# Tuning a minibinder against a helix-turn-helix protein

The target was a helix-turn-helix protein, or one domain of it, from Thermodesulfovibrio aggregans.

Target sequence: MTIVMYNLNMDWNKEEIKWFRQLLGLTQEQMAKTLGVTQSYISHLERGKKIPNVLKRLLDCLYEKYRKEGKL

Its site combined nonpolar helical residues, including Val54, Leu55 and Leu58, with Tyr41, Asn53, Arg57 and loops carrying Val37, Thr38 and Lys50. A 90-residue minibinder faced this surface with helices 1 and 3.

Starting binder: SEKEEIEAIKNEYLEELEEVQKKFERLKKKKPGSKDKLDKADKGLVESAAEVMKLLEENKDNYLAQLYILAKGYRAKMEALDIMEEIENQ

Computed backbone of the complex, before any changes:
Amino acid sequence: MTIVMYNLNMDWNKEEIKWFRQLLGLTQEQMAKTLGVTQSYISHLERGKKIPNVLKRLLDCLYEKYRKEGKL
Amino acid sequence: SEKEEIEAIKNEYLEELEEVQKKFERLKKKKPGSKDKLDKADKGLVESAAEVMKLLEENKDNYLAQLYILAKGYRAKMEALDIMEEIENQ
Repeated sequence: MTIVMYNLNMDWNKEEIKWFRQLLGLTQEQMAKTLGVTQSYISHLERGKKIPNVLKRLLDCLYEKYRKEGKL
Repeated sequence: SEKEEIEAIKNEYLEELEEVQKKFERLKKKKPGSKDKLDKADKGLVESAAEVMKLLEENKDNYLAQLYILAKGYRAKMEALDIMEEIENQ
């Protein structure tokens, strides 16, 4: 079984969201469109606002997608 | 399970909506001249929540769809918070 998370078994904090967005080469607005939210909301999360579990689960799905595609 | 996870996320969403509505009440008392704008925003948030609940039921067998539906609810919550911040800065 391939390890789903090998160096980032994280609860998605502000630093990890920003890291992942930058890894994908996305602006905050582009990341917002990907997650179905607003640029302002992504900005809030990256500044330390509570990250709702719904977004953590969407981030898990997106991370797994890119992991399987070998883009990580 | 995915169904238990969705239920938990839905309950968290509803709790956070209640917190936003309490903030609406406090701000209306603090800035009574903005009551109509805040009442309109509160009504929009309630309508958004009703839409979220309807869509969740219509998509109850689709985990990813339900996550996006709930994320849209969180988007509406943040838009309401942005309106409150705008009023506080007036």

All structures and binding outcomes here were computed, not measured. Each round mutated the incumbent, the best binder so far.

## Round 1: L67M

Binder Leu67, on helix 3, rested against target Val54, Arg57 and Leu58. After L67M, the binder was predicted to hold on more loosely than the incumbent, which was kept. The variant could not be placed reliably, so a preference for branched leucine over flexible methionine was only a guess.

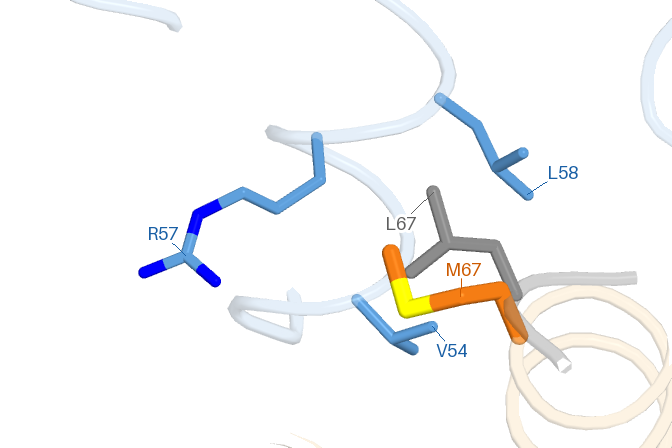
L67M beside target Val54, Arg57 and Leu58, with the old side chain gray, the new one orange and target residues blue. The close-ups each come from a single predicted structure, whose polar contacts are dashed; the text counts only contacts that most of the models share.

## Round 2: I9F

Binder Ile9, on helix 1, touched target Asn53 and Val54. Where I9F was made, predicted affinity climbed sharply, and the variant became the incumbent. Phe9 kept those contacts and reached target Arg57, probably because its ring offered a broader surface. Elsewhere, binder Tyr63 gained a hydrogen bond to that arginine, while binder Glu12 lost its salt bridge to target Lys50.

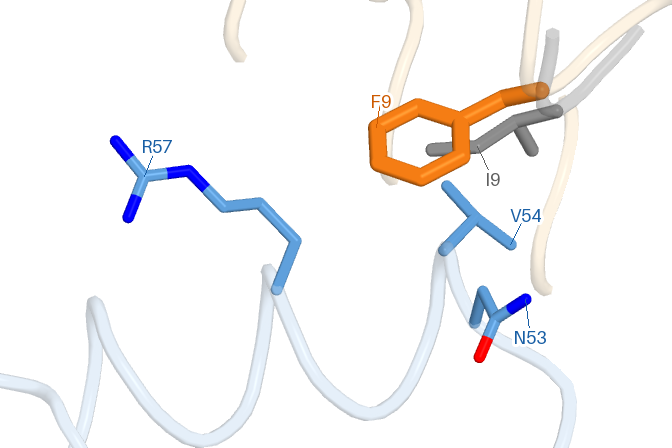
I9F beside target Asn53, Val54 and Arg57.

## Round 3: F9Y and M78W

Consider F9Y with M78W, replacing the ring against target Asn53, Val54 and Arg57 and a helix 3 methionine against target Tyr41 and His44. Relative to the incumbent, computed affinity was greatly lowered, and both were dropped. The new residues kept the same partners, although binder Arg75 lost touch with target Val37. The added hydroxyl or the bulky indole may have fitted poorly, but their effects were not separated.

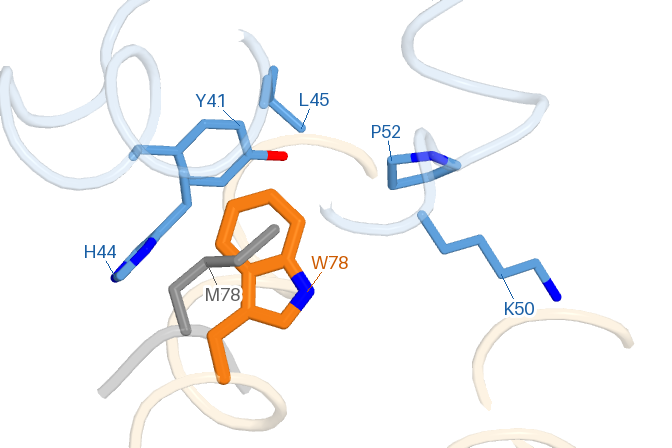
M78W among target Tyr41, His44, Leu45, Lys50 and Pro52.

## Round 4: A71V and M84I

On binder helix 3, Ala71 made a backbone hydrogen bond to target Tyr41, while Met84 had no lasting target contact. The A71V/M84I variant's modelled engagement with the target likely intensified, and it became the incumbent. Val71 nestled against target Val54, Leu55 and Leu58, whereas Ile84 still lacked a steady partner. Better filling of this nonpolar patch was a plausible reason, though neither mutation was tested alone.

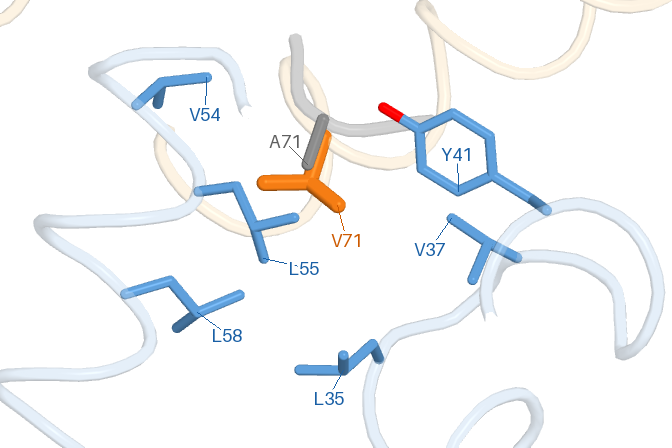
A71V near target Tyr41, Val54, Leu55 and Leu58.

## Round 5: V71S and Y74N

Binder Val71 covered that patch, and nearby Tyr74 lay against target Pro52 and Val54. Introducing V71S and Y74N decreased predicted affinity, so the incumbent stayed. Ser71 only grazed the patch, and Asn74 kept Pro52 but lost Val54. Reduced nonpolar packing at either position probably outweighed a new salt bridge from binder Asp82 to target Lys49.

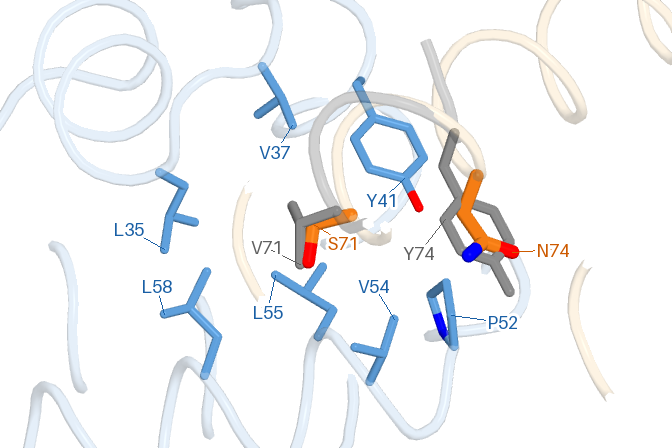
V71S and Y74N near target Pro52, Val54, Leu55 and Leu58.

## Round 6: Y74M

Binder Tyr74, against target Pro52 and Val54, was next mutated alone. With Y74M, the binder was predicted to hold the target about as firmly, and the incumbent remained. Met74 touched only Pro52, suggesting that the ring's contact with Val54 was dispensable.

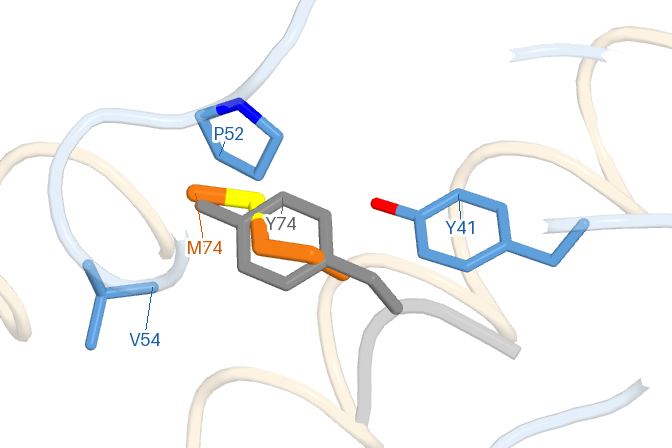
Y74M beside target Tyr41, Pro52 and Val54.

## Round 7: E16Q

Binder Glu16, on helix 1, formed a salt bridge with target Lys50. After E16Q, the modelled binder held on about as tightly as the incumbent, which was retained. Neutral Gln16 hardly reached the lysine. The bridge may have been worth little, as often happens when water competes for the charges.

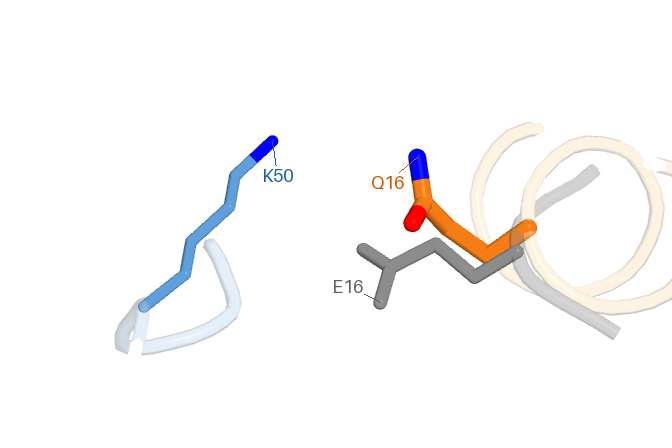
E16Q beside target Lys50.

## Round 8: F9K

Binder Phe9 lay across target Asn53, Val54 and Arg57. Where F9K was made, predicted affinity fell steeply, and phenylalanine stayed. No dependable bound arrangement emerged, but a positive charge would plausibly be unwelcome beside a nonpolar valine and a positive arginine.

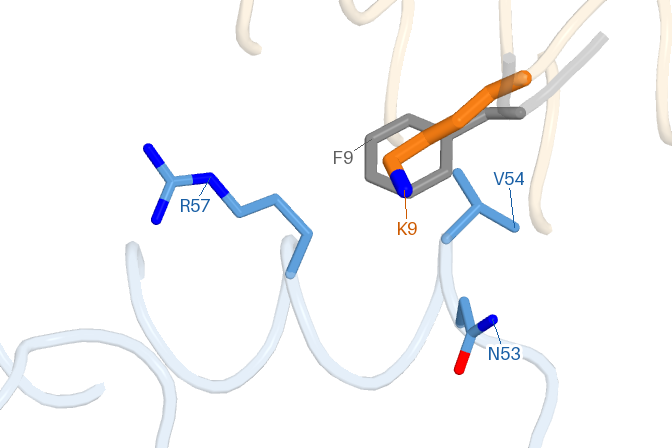
F9K beside target Asn53, Val54 and Arg57.

## Round 9: R75Y

Consider R75Y, replacing a helix 3 arginine that leaned on target Val37. Relative to the incumbent, computed affinity was lowered, and the mutation was set aside. Yet Tyr75 touched target Val37, Thr38 and Tyr41 and hydrogen-bonded to Thr38. These contacts did not explain the loss; perhaps the rigid ring was awkward to accommodate.

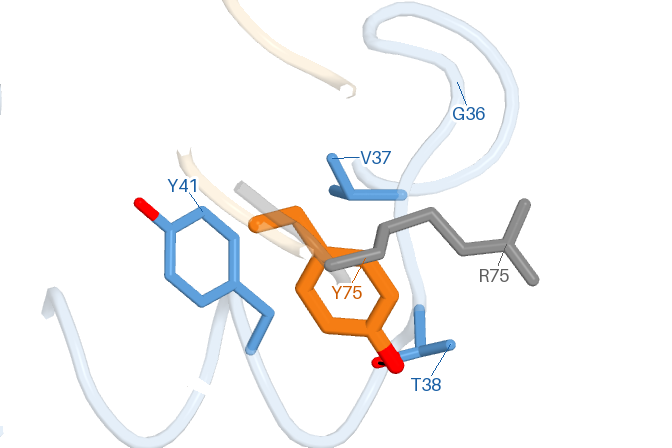
R75Y near target Gly36, Val37, Thr38 and Tyr41.

## Round 10: Y68S

Binder Tyr68, on helix 3, covered target Leu35 and Leu58. The Y68S variant's modelled engagement likely faded, leaving the incumbent in place. Ser68 merely brushed those leucines, presumably too short and polar to shield them from water.

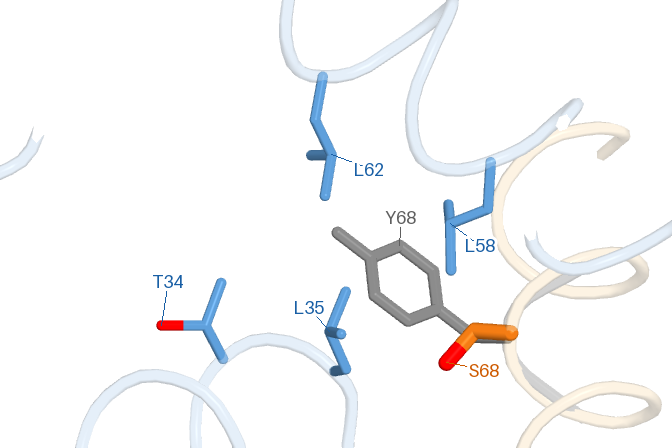
Y68S near target Thr34, Leu35, Leu58 and Leu62.

## Round 11: L70T

Binder Leu70, on helix 3, pressed against target Val54. Introducing L70T greatly decreased predicted affinity, and leucine was kept. The complex was too uncertain to read contacts from. Threonine, shorter and less suited to helices, may have weakened both packing and local structure.

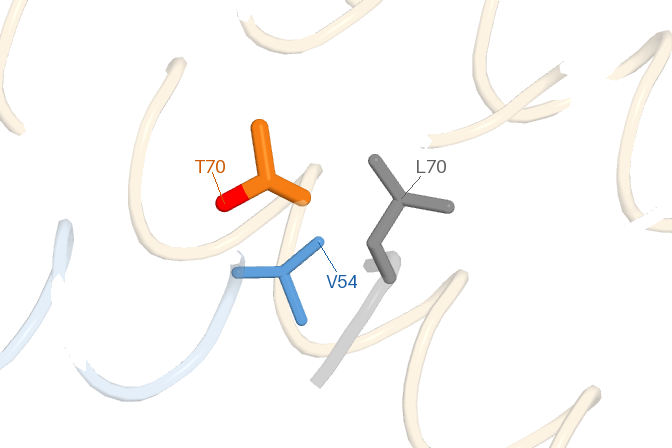
L70T beside target Val54.

## Round 12: F9W

Binder Phe9, contacting target Asn53, Val54 and Arg57, was exchanged for a larger aromatic. With F9W, the binder was expected to hold the target about as firmly, so the incumbent stood. Trp9 kept Val54 and Arg57 but lost Asn53, and binder Glu5 lost its salt bridge to target Arg57. The wider ring may have offset those losses.

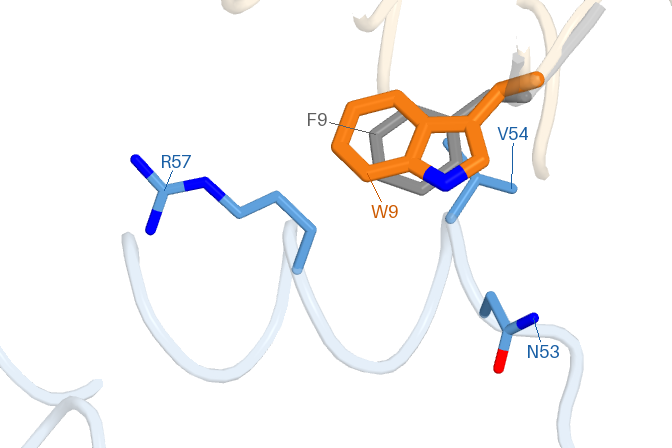
F9W beside target Asn53, Val54 and Arg57.

## Round 13: Y13F and L64I

Binder Tyr13, on helix 1, had no persistent target contact, and Leu64, on helix 3, skimmed target Leu58 and Cys61. After Y13F and L64I, the binder was predicted to hold on about as tightly as the incumbent, and neither was adopted. Ile64 settled against Cys61, while Phe13 remained unengaged. These conservative changes were probably too peripheral to matter.

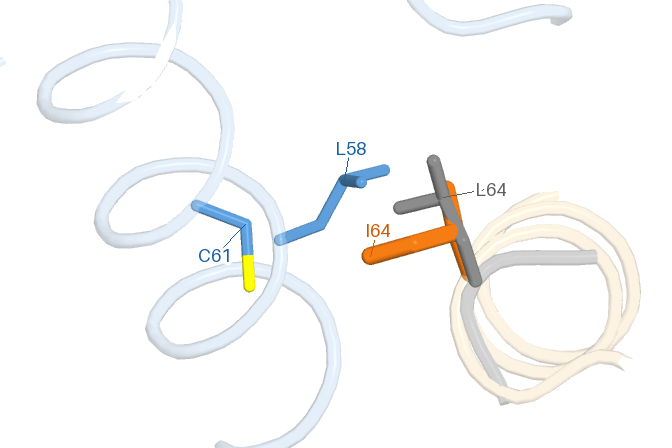
L64I beside target Leu58 and Cys61.

## Round 14: E12L

Binder Glu12, on helix 1, lay against target Asn53 and hydrogen-bonded to its side chain and backbone. Where E12L was made, computed affinity plunged, and glutamate stayed. Leu12 found no stable partner, and binder Glu16, Leu67 and Met78 lost contacts with target Lys50, Val54 and His44, respectively. The glutamate's hydrogen bonds, which a leucine side chain cannot make, probably helped position the wider interface.

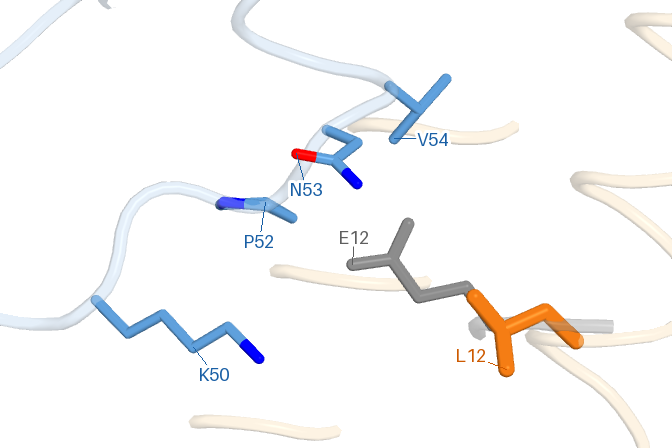
E12L near target Lys50, Pro52, Asn53 and Val54.

## Round 15: F9N

Consider F9N, removing the binder's ring from target Asn53, Val54 and Arg57. Relative to the incumbent, predicted affinity was lowered, and the variant was discarded. Asn9 reached only Val54, and the bridge from binder Glu5 to target Arg57 disappeared. A small amide apparently could not replace the aromatic surface.

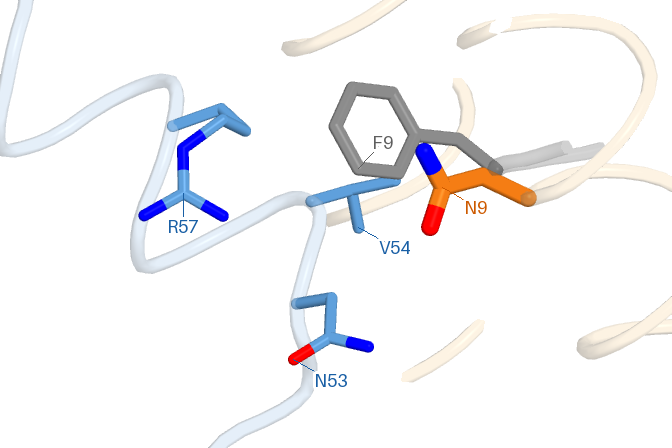
F9N beside target Asn53, Val54 and Arg57.

## Round 16: L70Q

Binder Leu70 sat against target Val54. The L70Q variant's modelled engagement likely faded drastically, and the incumbent was kept. Gln70 still met Val54, but the binder shifted, and its Phe9 came away from target Asn53, Val54 and Arg57. Together with L70T, this suggested that proper seating depended on a nonpolar side chain here.

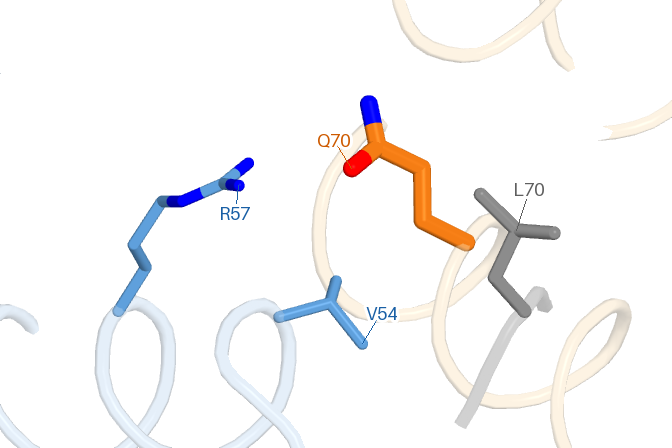
L70Q near target Val54 and Arg57.

## Round 17: R75S

Binder Arg75 rested on target Val37. Introducing R75S increased predicted affinity, making this variant the incumbent. Ser75 touched target Val37 and Tyr41 and hydrogen-bonded to the backbone and side chain of target Thr38. Since tyrosine had also bonded to Thr38, serine's advantage probably lay in its small size and access to the loop backbone.

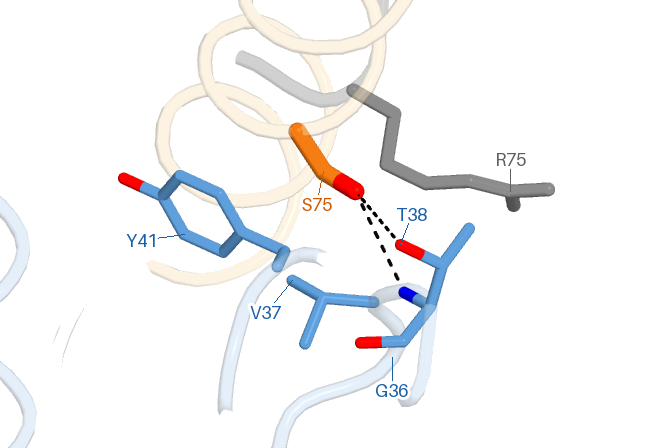
R75S near target Gly36, Val37, Thr38 and Tyr41.

## What the target wanted from a binder

The best design carried I9F, A71V, R75S and M84I. Its predicted binding far surpassed that of the start, and its interface was modelled with confidence.

Final binder: SEKEEIEAFKNEYLEELEEVQKKFERLKKKKPGSKDKLDKADKGLVESAAEVMKLLEENKDNYLAQLYILVKGYSAKMEALDIIEEIENQ

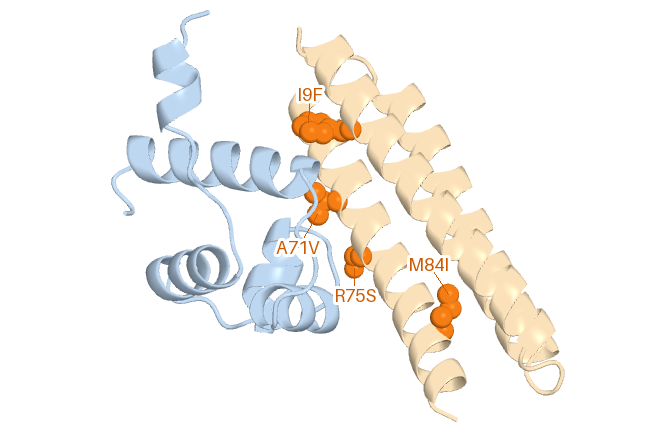
The final complex, with the target pale blue, the binder pale orange and side chains that differ from the start as orange spheres.

The predictions favored nonpolar cover around target Val54 and Leu58, supplied by binder Leu67, Tyr68, Leu70 and probably Val71. They also favored phenylalanine or tryptophan at binder position 9, reaching target Arg57. Around this core, they preferred hydrogen bonds from binder Glu12 to target Asn53 and from a small serine at binder position 75 to target Thr38. The binder's charge at 16 and ring at 74 appeared optional.

On the binder, the predictions argued against lysine or asparagine at 9, leucine at 12, methionine at 67, serine at 68, polar residues at 70 and tyrosine at 75, even though that tyrosine added contacts. F9Y with M78W, and V71S with Y74N, were disfavored as pairs.